# Reading a Binding Site: An Antibody Fv Against a DUF5666 Domain

Let me open on a lysine. It was the one plainly charged side chain in a patch otherwise made of serines, threonines, prolines and a few greasy residues. The patch belonged to our target, a DUF5666 domain-containing protein from Betaproteobacteria. The binder was an antibody Fv, with a heavy chain (HC) and a light chain (LC), each numbered straight along its own sequence.

Structures and outcomes alike were computed, not measured: what follows is what a model considers likely, and nobody has verified it.

Target sequence: MLRYSLQNHIAIVVAAAFTATATNTAHSAPSFQVKVENKCASPVPFVIQKKGSSLNTSLPPRTSATHSLEAGDRISVGRALVHTVSSASTKQPVIVCKK

Starting binder: VH: EVQLVQSGAEVKKPGESLKISCKGSGYISDKTQIGWVRQMPGKGLEWMGIILLSNSKTRYSPSFQGQVTISADKSISTAYLQWSSLKASDTAMYYCARSEPYNGYFNFWGQGTLVTVSS VL: DIVMTQSPDSLAVSLGERATINCKSSQSVLKKKWKLNMLAWYQQKPGQPPKLLIYWASYRYSGVPDRFSGSGSGTDFTLTISSLQAEDVAVYYCQQSLQPPSTFGQGTKVEIK

Here is the predicted structure of the unmutated complex.
């Protein structure tokens, strides 16, 4: 919502403030349960890149795993970006290897 | 960045209780497991057991079953290793280590907590 | 319990030469459903925690130099350092994770000859 009188919008400053209540505000961004699936008969190494951290992991053949991810998080195989997370990412599995 | 930070070194006497901690930071999934590994002075690595952070389900090595308690507080991403009555033979370095679903291997390790038990 | 036995217990290798460490399990560590050997290799330098090198017998973990490789299947596994560097002086451990309790080999100390 805009509020010219604040001006401070600066938004980001705002973002830092919006809640205020801020407690551990670690609750900042919503998380989505994103299913990542390997449809291949071979294992697949992949990377989940979050703001400020990354996880190098792998899926065994024909398995899936669910990850709690935030909008903007990225899933890559090798150097290829496969998916950028959004609220829509919960609708279907993210496929990291297909046949 | 994924990190595991353990509580500091301990000097204890036989018969005392002790609880050491392992706090994870960075991305932690609902299926992340924390394992505890003992290394006695000059010796190799011993798998003590694991805990699933999401529901605190544990599995112990038979060698450690009943000797220690592994627990967790998922609200602060922390696992614990606990003795009700320490023995001198518990003198060792204790590592926590992290495993992801299906992987079976420990891809991240804490810095270790040295526990010294002596009269 | 699956017993993991490493050989040799210690190994001295000249800089730039090949180091070979063997790990034998008392029974197969193959996860049949996935056709993956549930075996990992770790490096532990003095005063440091262990560090993952190889998982599922032959997959190099991110950031591990290409000179480290793993091979083998079933019960017999090998870690190879193709050209030993000074920073590779460490104790190396294999680990099976097919079934609890997970178990480690006794370790192999690698030194510069």
């Amino acid at each position: 919502m805009l509020r010219y009188s604040l001006q401070n919008h600066i938004a980001i400053v705002v973002a830092a403030a919006f809640t205020a209540t801020a407690t551990n505000t670690a609750h900042s961004a919503p998380s989505f349960q994103v299913k990542v699936e390997n449809k291949c008969a071979s294992p697949v190494p992949f990377v989940i890149q979050k703001k400020g951290s990354s996880l190098n992991t792998s899926l065994p053949p024909r398995t899936s795993a669910t990850h709690s991810l935030e909008a903007g998080d990225r899933i890559s195989v090798g150097r290829a970006l496969v998916h950028t997370v959004s609220s829509a990412s919960t609708k279907q599995p993210v496929i990291v290897c297909k046949k | 960045e994924v990190q595991l930070v353990q509580s500091g070194a301990e000097v204890k006497k036989p018969g005392e209780s002790l609880k050491i901690s392992c706090k994870g930071s960075g991305y932690i999934s609902d299926k992340t497991q924390i394992g505890w590994v003992r290394q006695m002075p000059g010796k190799g690595l011993e798998w003590m057991g694991i805990i699933l952070l999401s529901n605190s389900k544990t599995r112990y090595s038979p060698s450690f079953q009943g000797q220690v308690t592994i627990s967790a507080d998922k609200s602060i991403s922390t696992a614990y290793l606990q003795w009700s009555s320490l023995k001198a033979s518990d003198t060792a370095m204790y590592y926590c280590a992290r495993s992801e679903p299906y992987n079976g291997y420990f891809n991240f390790w804490g810095q270790g907590t040295l526990v010294t038990v002596s009269s | 319990d699956i017993v993991m036995t490493q050989s040799p217990d210690s190994l001295a290798v000249s800089l730039g030469e090949r180091a070979t460490i063997n790990c034998k399990s008392s029974q197969s560590v193959l996860k049949k459903k996935w056709k993956l050997n549930m075996l990992a290799w770790y490096q532990q330098k003095p005063g440091q925690p262990p560090k993952l090198l190889i998982y599922w017998a032959s997959y190099r973990y991110s950031g591990v130099p290409d000179r480290f490789s793993g091979s083998g299947s079933g019960t017999d596994f090998t870690l190879t350092i193709s050209s030993l560097q000074a920073e590779d002086v460490a104790v190396y451990y294999c680990q099976q994770s097919l079934q609890p309790p997970s178990t480690f080999g006794q370790g192999t100390k690698v030194e510069i000859k």

That lysine was the target's K50. In the starting model, HC Y27 packed on it and on L55, H67 and L69, with a hydrogen bond to H67. HC Y102 sat on L59 and P60. LC W34, L36 and W56 gathered around the target's prolines, P43, P60 and P61, while LC Y55 hydrogen-bonded to S58.

## Step 1: HC F to Q at position 108

Honestly, the F to Q mutant at HC position 108 looked like a wash in the prediction. F108, in CDR-H3, had only grazed the target's L55, and Q108 made no lasting contact. There was probably little to lose. The best design so far kept F108.

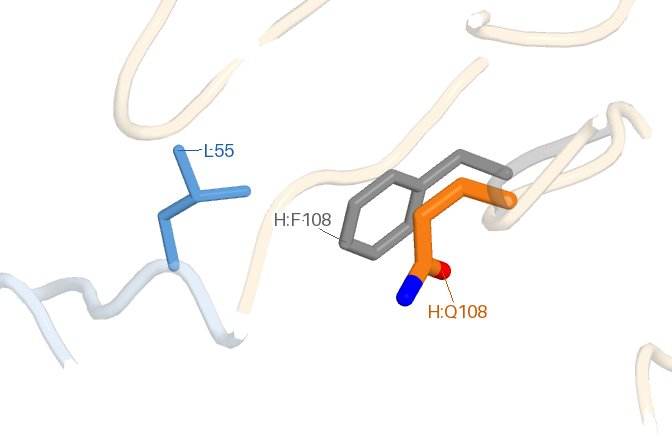
HC F108 (gray) and its replacement Q108 (orange) near the target's L55 (blue). These views use one predicted model apiece and draw its polar contacts as dashes; the text follows the consensus of the predictions, so the two can differ.

## Step 2: HC D to Y at position 30

Given D to Y at HC position 30, the binder was predicted to bind the target much worse. D30, in CDR-H1, had no steady contact with the target, and the model could not place the Y30 variant with any confidence. The much bulkier side chain may not have been accommodated. D30 stayed.

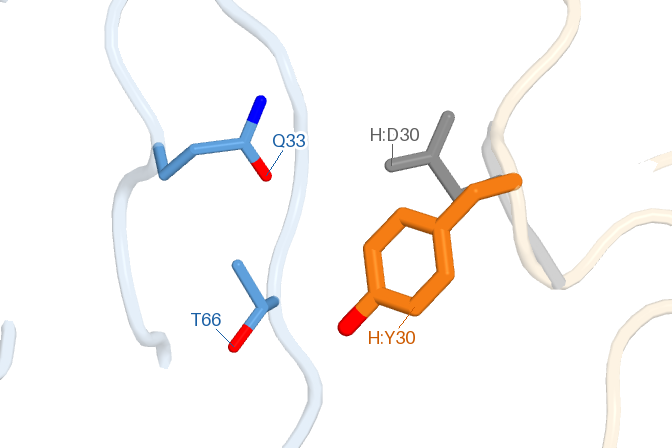
HC D30 to Y, laid onto the earlier design's pose, with target residues Q33 and T66.

## Step 3: HC G to F at position 26, HC Y to R at 102, LC Y to D at 59

With these three mutations together, the association with the target seemed, by prediction, to deteriorate badly. G26 had just brushed S53, Y102 had packed on L59 and P60 and hydrogen-bonded to the backbone of S64, and LC Y59 had packed on P43. No reliable pose replaced them. Two aromatic rings had given way to charges, a likely cost, but the trio can't be untangled. None was kept.

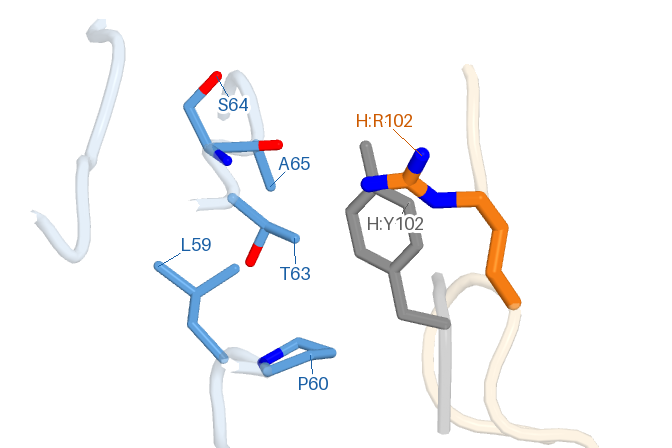
HC Y102 to R, laid onto the earlier design's pose, with target residues L59, P60, T63, S64 and A65.

## Step 4: HC N to K at position 103, LC L to S at 36

The binder was altered by N to K at HC position 103 and L to S at LC position 36, and its predicted grip was greatly loosened. N103 had lightly touched T57 and S58; L36, in CDR-L1, had packed on all three prolines. The variant's placement was unreliable. Small, polar serine probably offered those prolines less than leucine did, though K103 may share the blame. Both mutations were dropped.

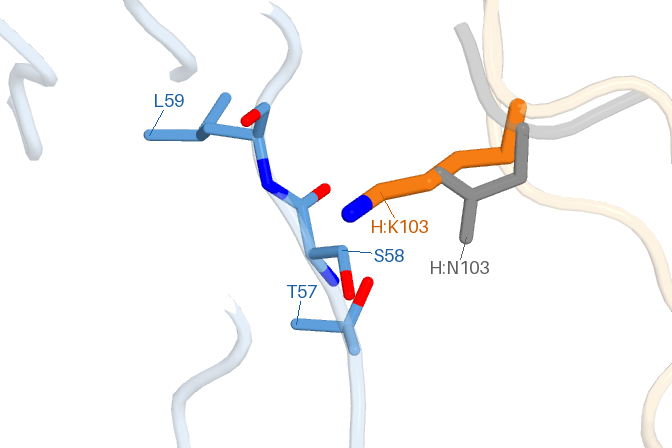
HC N103 to K, laid onto the earlier design's pose, with target residues T57, S58 and L59.

## Step 5: HC G to I at position 26, HC Y to N at 27

Entry for the G26 to I, Y27 to N variant. Verdict: a much impaired binder, as predicted. Y27 had been the residue lying over K50, L55, H67 and L69, and asparagine has no ring to do that job. That is a fair suspicion, not a proof, since I26 arrived alongside it and the model gave no dependable pose. The best design so far was unchanged.

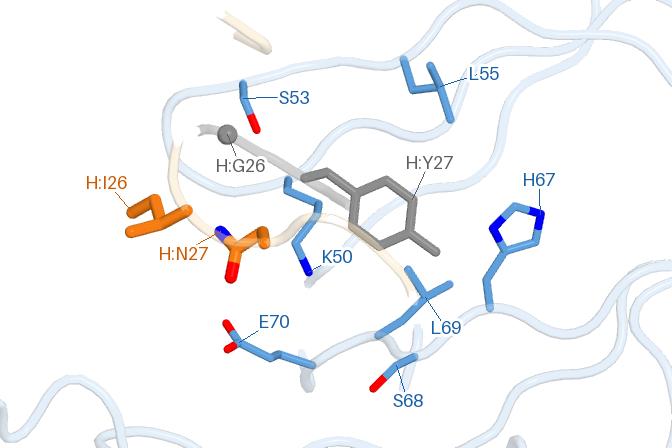
HC Y27 to N and G26 to I, laid onto the earlier design's pose, with target residues K50, S53, L55, H67, S68, L69 and E70.

## Step 6: HC E to R at position 100, HC N to L at 103

When R100 and L103 were introduced in CDR-H3, the modelled complex was far weaker. E100 had packed on L55, and N103 had lightly touched T57 and S58. Again the model settled on no trustworthy arrangement. The pair reversed one charge and removed one polar group, and we can't say which mattered. Neither went forward.

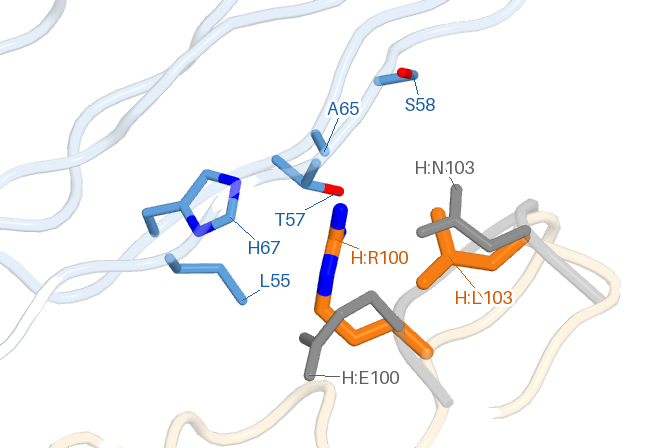
HC N103 to L and E100 to R, laid onto the earlier design's pose, with target residues L55, T57, S58, A65 and H67.

## Step 7: HC Y to K at position 27

Honestly, the Y to K mutant at HC position 27 looked like a large step backward, on prediction. This time the mutation stood alone. Tyrosine had packed on K50, L55, H67 and L69 and hydrogen-bonded to H67; the lysine variant had no confident placement. Losing the aromatic ring was the likely problem. Y27 stayed.

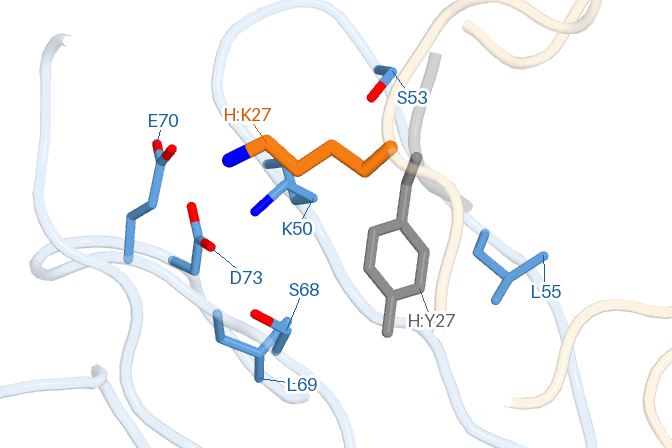
HC Y27 to K, laid onto the earlier design's pose, with target residues K50, S53, L55, S68, L69, E70 and D73.

## Step 8: HC Y to R at position 27

Given Y to R at HC position 27, the binder was predicted to bind the target much worse. The same tyrosine contacts were at stake, and once more no pose could be trusted. Arginine is larger than lysine and fared no better, so a long side chain was probably no substitute for the ring, and a positive charge near K50 hardly helps. Y27 stayed again.

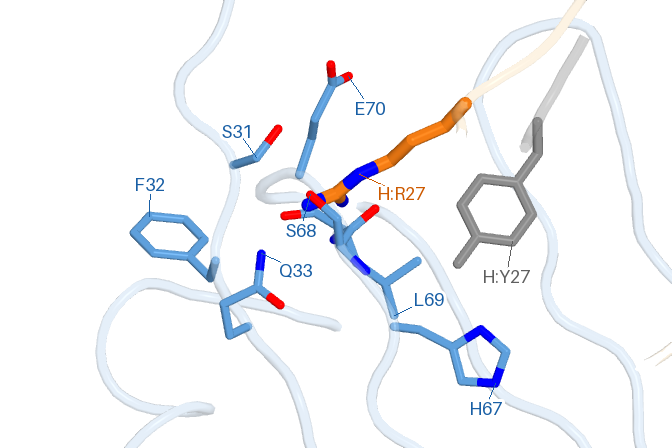
HC Y27 to R, laid onto the earlier design's pose, with target residues S31, F32, Q33, H67, S68, L69 and E70.

## Step 9: HC K to H at position 31, LC W to Y at 34

With K to H at HC position 31 and W to Y at LC position 34, the association with the target seemed, by prediction, to improve. K31 had made no steady contact; H31 packed on V13 and hydrogen-bonded to the backbone of T66. Y34 kept W34's packing on P60 and T63 but gave up P61. As the pose shifted, Y27 also gained a hydrogen bond to the backbone of S68. The new histidine contacts are a plausible reason, but the pair was never separated. Both mutations joined the best design so far.

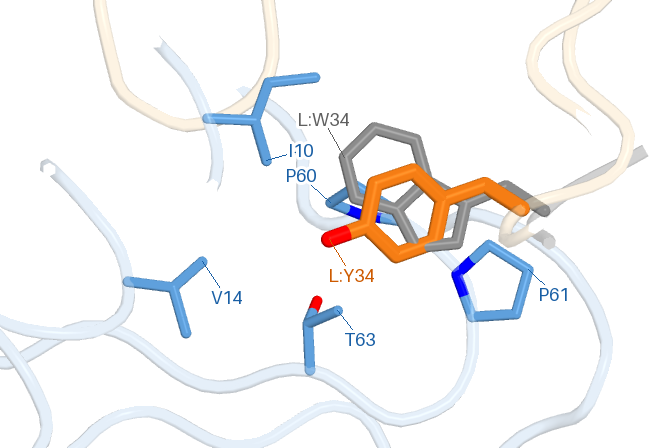
LC W34 to Y, with the old binder laid onto the new pose, and target residues I10, V14, P60, P61 and T63.

## Step 10: HC D to N at position 30

The binder was altered by D to N at HC position 30, and its predicted grip on the target was tightened. Yet D30 had merely skimmed Q33, and N30 did the same. The contacts don't explain the gain. We can note that asparagine is about the size of aspartate without its charge, whereas the bulky Y30 had failed. N30 was carried forward.

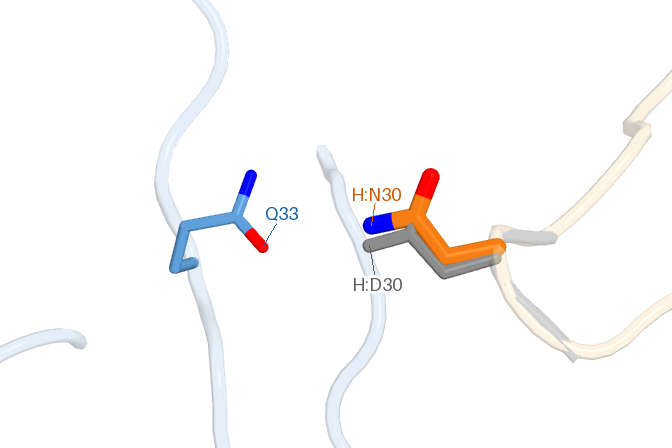
HC D30 to N near the target's Q33.

## Step 11: HC Y to Q at position 27, LC Y to T at 61

Entry for the Y27 to Q, Y61 to T variant. Verdict: a much impaired binder, as predicted. Here there was a pose to inspect. Q27 kept only the packing on K50, losing L55, H67, L69 and the hydrogen bonds to S53, H67 and the S68 backbone. LC T61 lost its tyrosine's packing on N56. Two aromatic rings had gone, likely a heavy price, though the shares are unknown. Both tyrosines were retained.

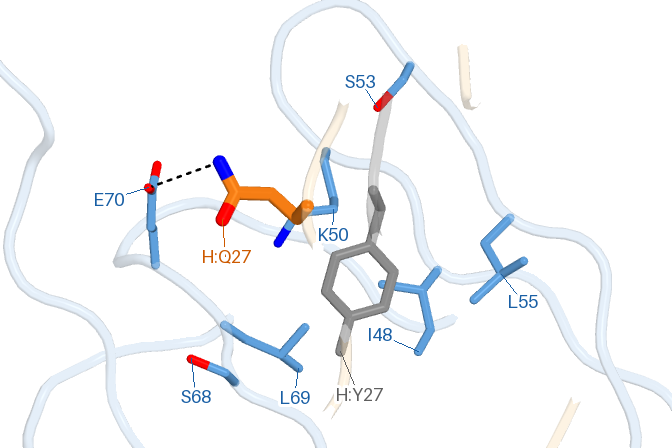
HC Y27 to Q, with target residues I48, K50, S53, L55, S68, L69 and E70.

## Step 12: LC Y to S at position 55

When Y to S was introduced at LC position 55, the modelled complex was far weaker. This framework tyrosine had packed on S58 and hydrogen-bonded to it; S55 held nothing steadily. The pose moved, and LC W56 let go of P60 while LC Y61 let go of N56. Serine was probably too small to reach what tyrosine had reached. Y55 stayed.

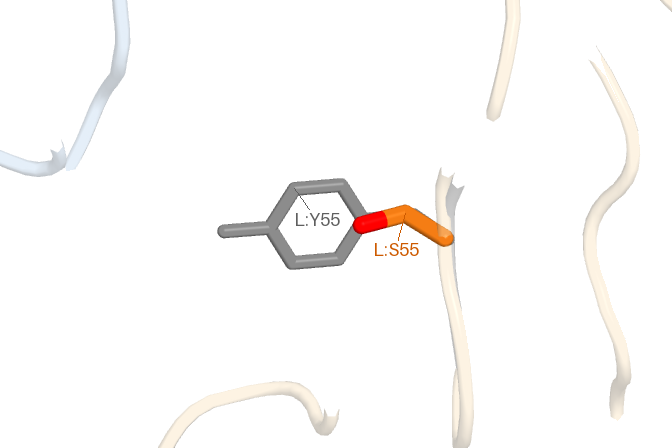
LC Y55 to S, with the old binder laid onto the new pose and no target residue close enough to be drawn.

## Step 13: HC P to S at position 101

Honestly, the P to S mutant at HC position 101 looked like an improvement, in prediction. P101 had scarcely met A65, and S101 made no steady contact at all. The changes lay next door: Y102 gained a hydrogen bond to T57 and packing on S58, but lost T63 and the S64 backbone, while H31 now packed on A65. With gains and losses mixed, the contacts leave the reason open. S101 joined the best design so far.

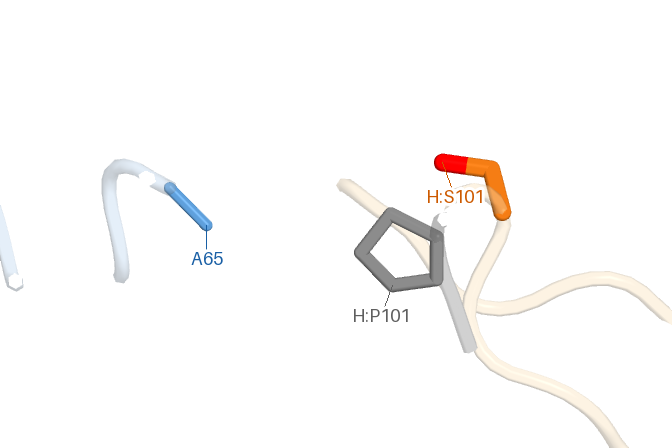
HC P101 to S near the target's A65.

## Step 14: HC G to H at position 26, HC Y to S at 27, HC N to T at 103

Given G26 to H, Y27 to S and N103 to T, the binder was predicted to bind the target better. H26 packed on I48, K50, S53, S54 and L55, and hydrogen-bonded to the backbones of I48 and L55. S27 kept only faint touches where Y27 had packed, and T103 lost N103's hydrogen bond to T57. Nearby, the backbones of V2 and I28 paired with those of S54 and S68. Histidine probably took over much of the tyrosine's work from one position along, but the three mutations came as a set. All were carried forward.

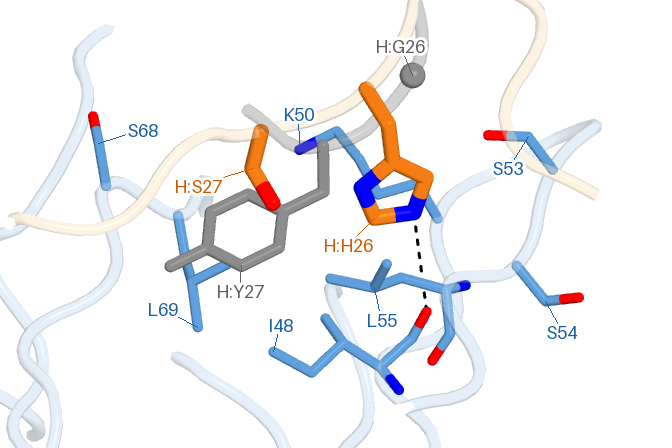
HC Y27 to S and G26 to H, with the old binder laid onto the new pose, and target residues I48, K50, S53, S54, L55, S68 and L69.

## Step 15: LC Y to F at position 59

With Y to F at LC position 59, the association with the target seemed, by prediction, to hold. Both residues packed on P43. They differ by one hydroxyl, which probably did little here; the ring was what touched the proline. The best design so far kept Y59.

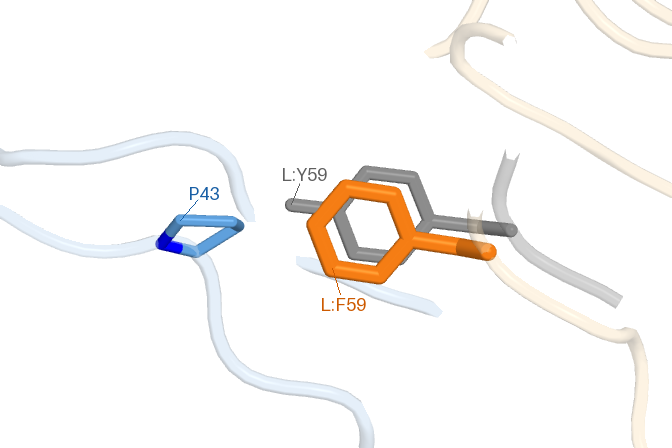
LC Y59 to F beside the target's P43.

## Step 16: HC F to R at position 108

The binder was altered by F to R at HC position 108, and its predicted grip was loosened. By now F108 packed properly on L55, which it had only grazed at the start; R108 held no steady contact. H26 also lost its packing on I48 and its hydrogen bonds to the I48 and L55 backbones. Trading a greasy ring for a charge beside leucine was the likely fault. F108 stayed.

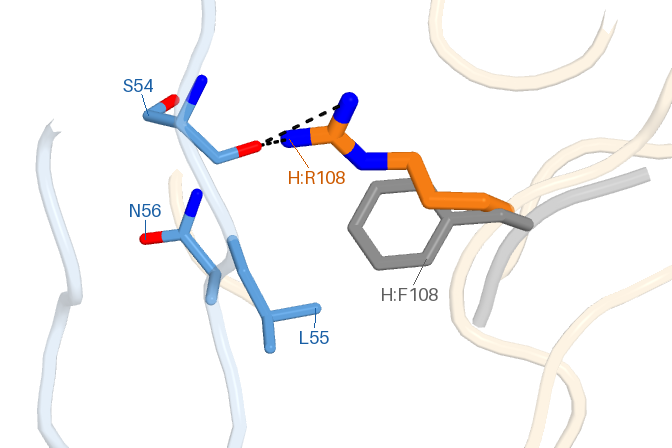
HC F108 to R, with target residues S54, L55 and N56.

## The design we ended with

The overall best was the design from step 14, predicted to be far better than the start. It carried H26, S27, N30, H31, S101 and T103 in HC, and Y34 in LC.

Final binder: VH: EVQLVQSGAEVKKPGESLKISCKGSHSISNHTQIGWVRQMPGKGLEWMGIILLSNSKTRYSPSFQGQVTISADKSISTAYLQWSSLKASDTAMYYCARSESYTGYFNFWGQGTLVTVSS VL: DIVMTQSPDSLAVSLGERATINCKSSQSVLKKKYKLNMLAWYQQKPGQPPKLLIYWASYRYSGVPDRFSGSGSGTDFTLTISSLQAEDVAVYYCQQSLQPPSTFGQGTKVEIK

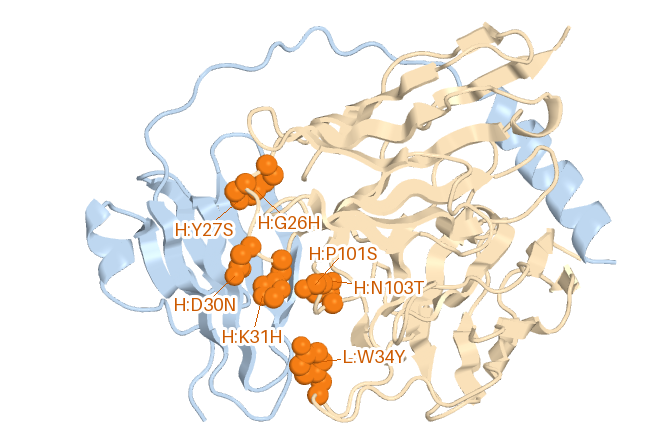
The whole final complex, with the target pale blue, the binder pale orange, and the side chains that differ from the start as orange spheres.

## What this target wants from a binder

Around K50 and L55, the predictions favor an aromatic side chain from the start of CDR-H1: Y27, or H26 with S27 beside it. Lysine or arginine at 27 did badly alone; asparagine and glutamine did badly in company. At position 30 they favor small, polar asparagine over aspartate, and strongly disfavor tyrosine. H31 looks useful, though it was only tried together with LC Y34.

L55 also wants F108. Glutamine was tolerated while that contact was slight, but arginine was not once the packing had formed. Across the S58 to P60 stretch, HC Y102 and LC Y55 carry the interface; serine at LC 55 is one to avoid. The prolines want greasy or aromatic light-chain residues: L36, W56, and Y or F at 59. Serine at 36 and aspartate at 59 appeared only in failed combinations, so that warning is softer. So is the one against lysine or leucine at HC 103, where asparagine and threonine both sat in good designs.

In short, the predictions favor rings over the lysine, leucine and prolines, small polar groups where space looks tight, and no new positive charge near K50 or L55.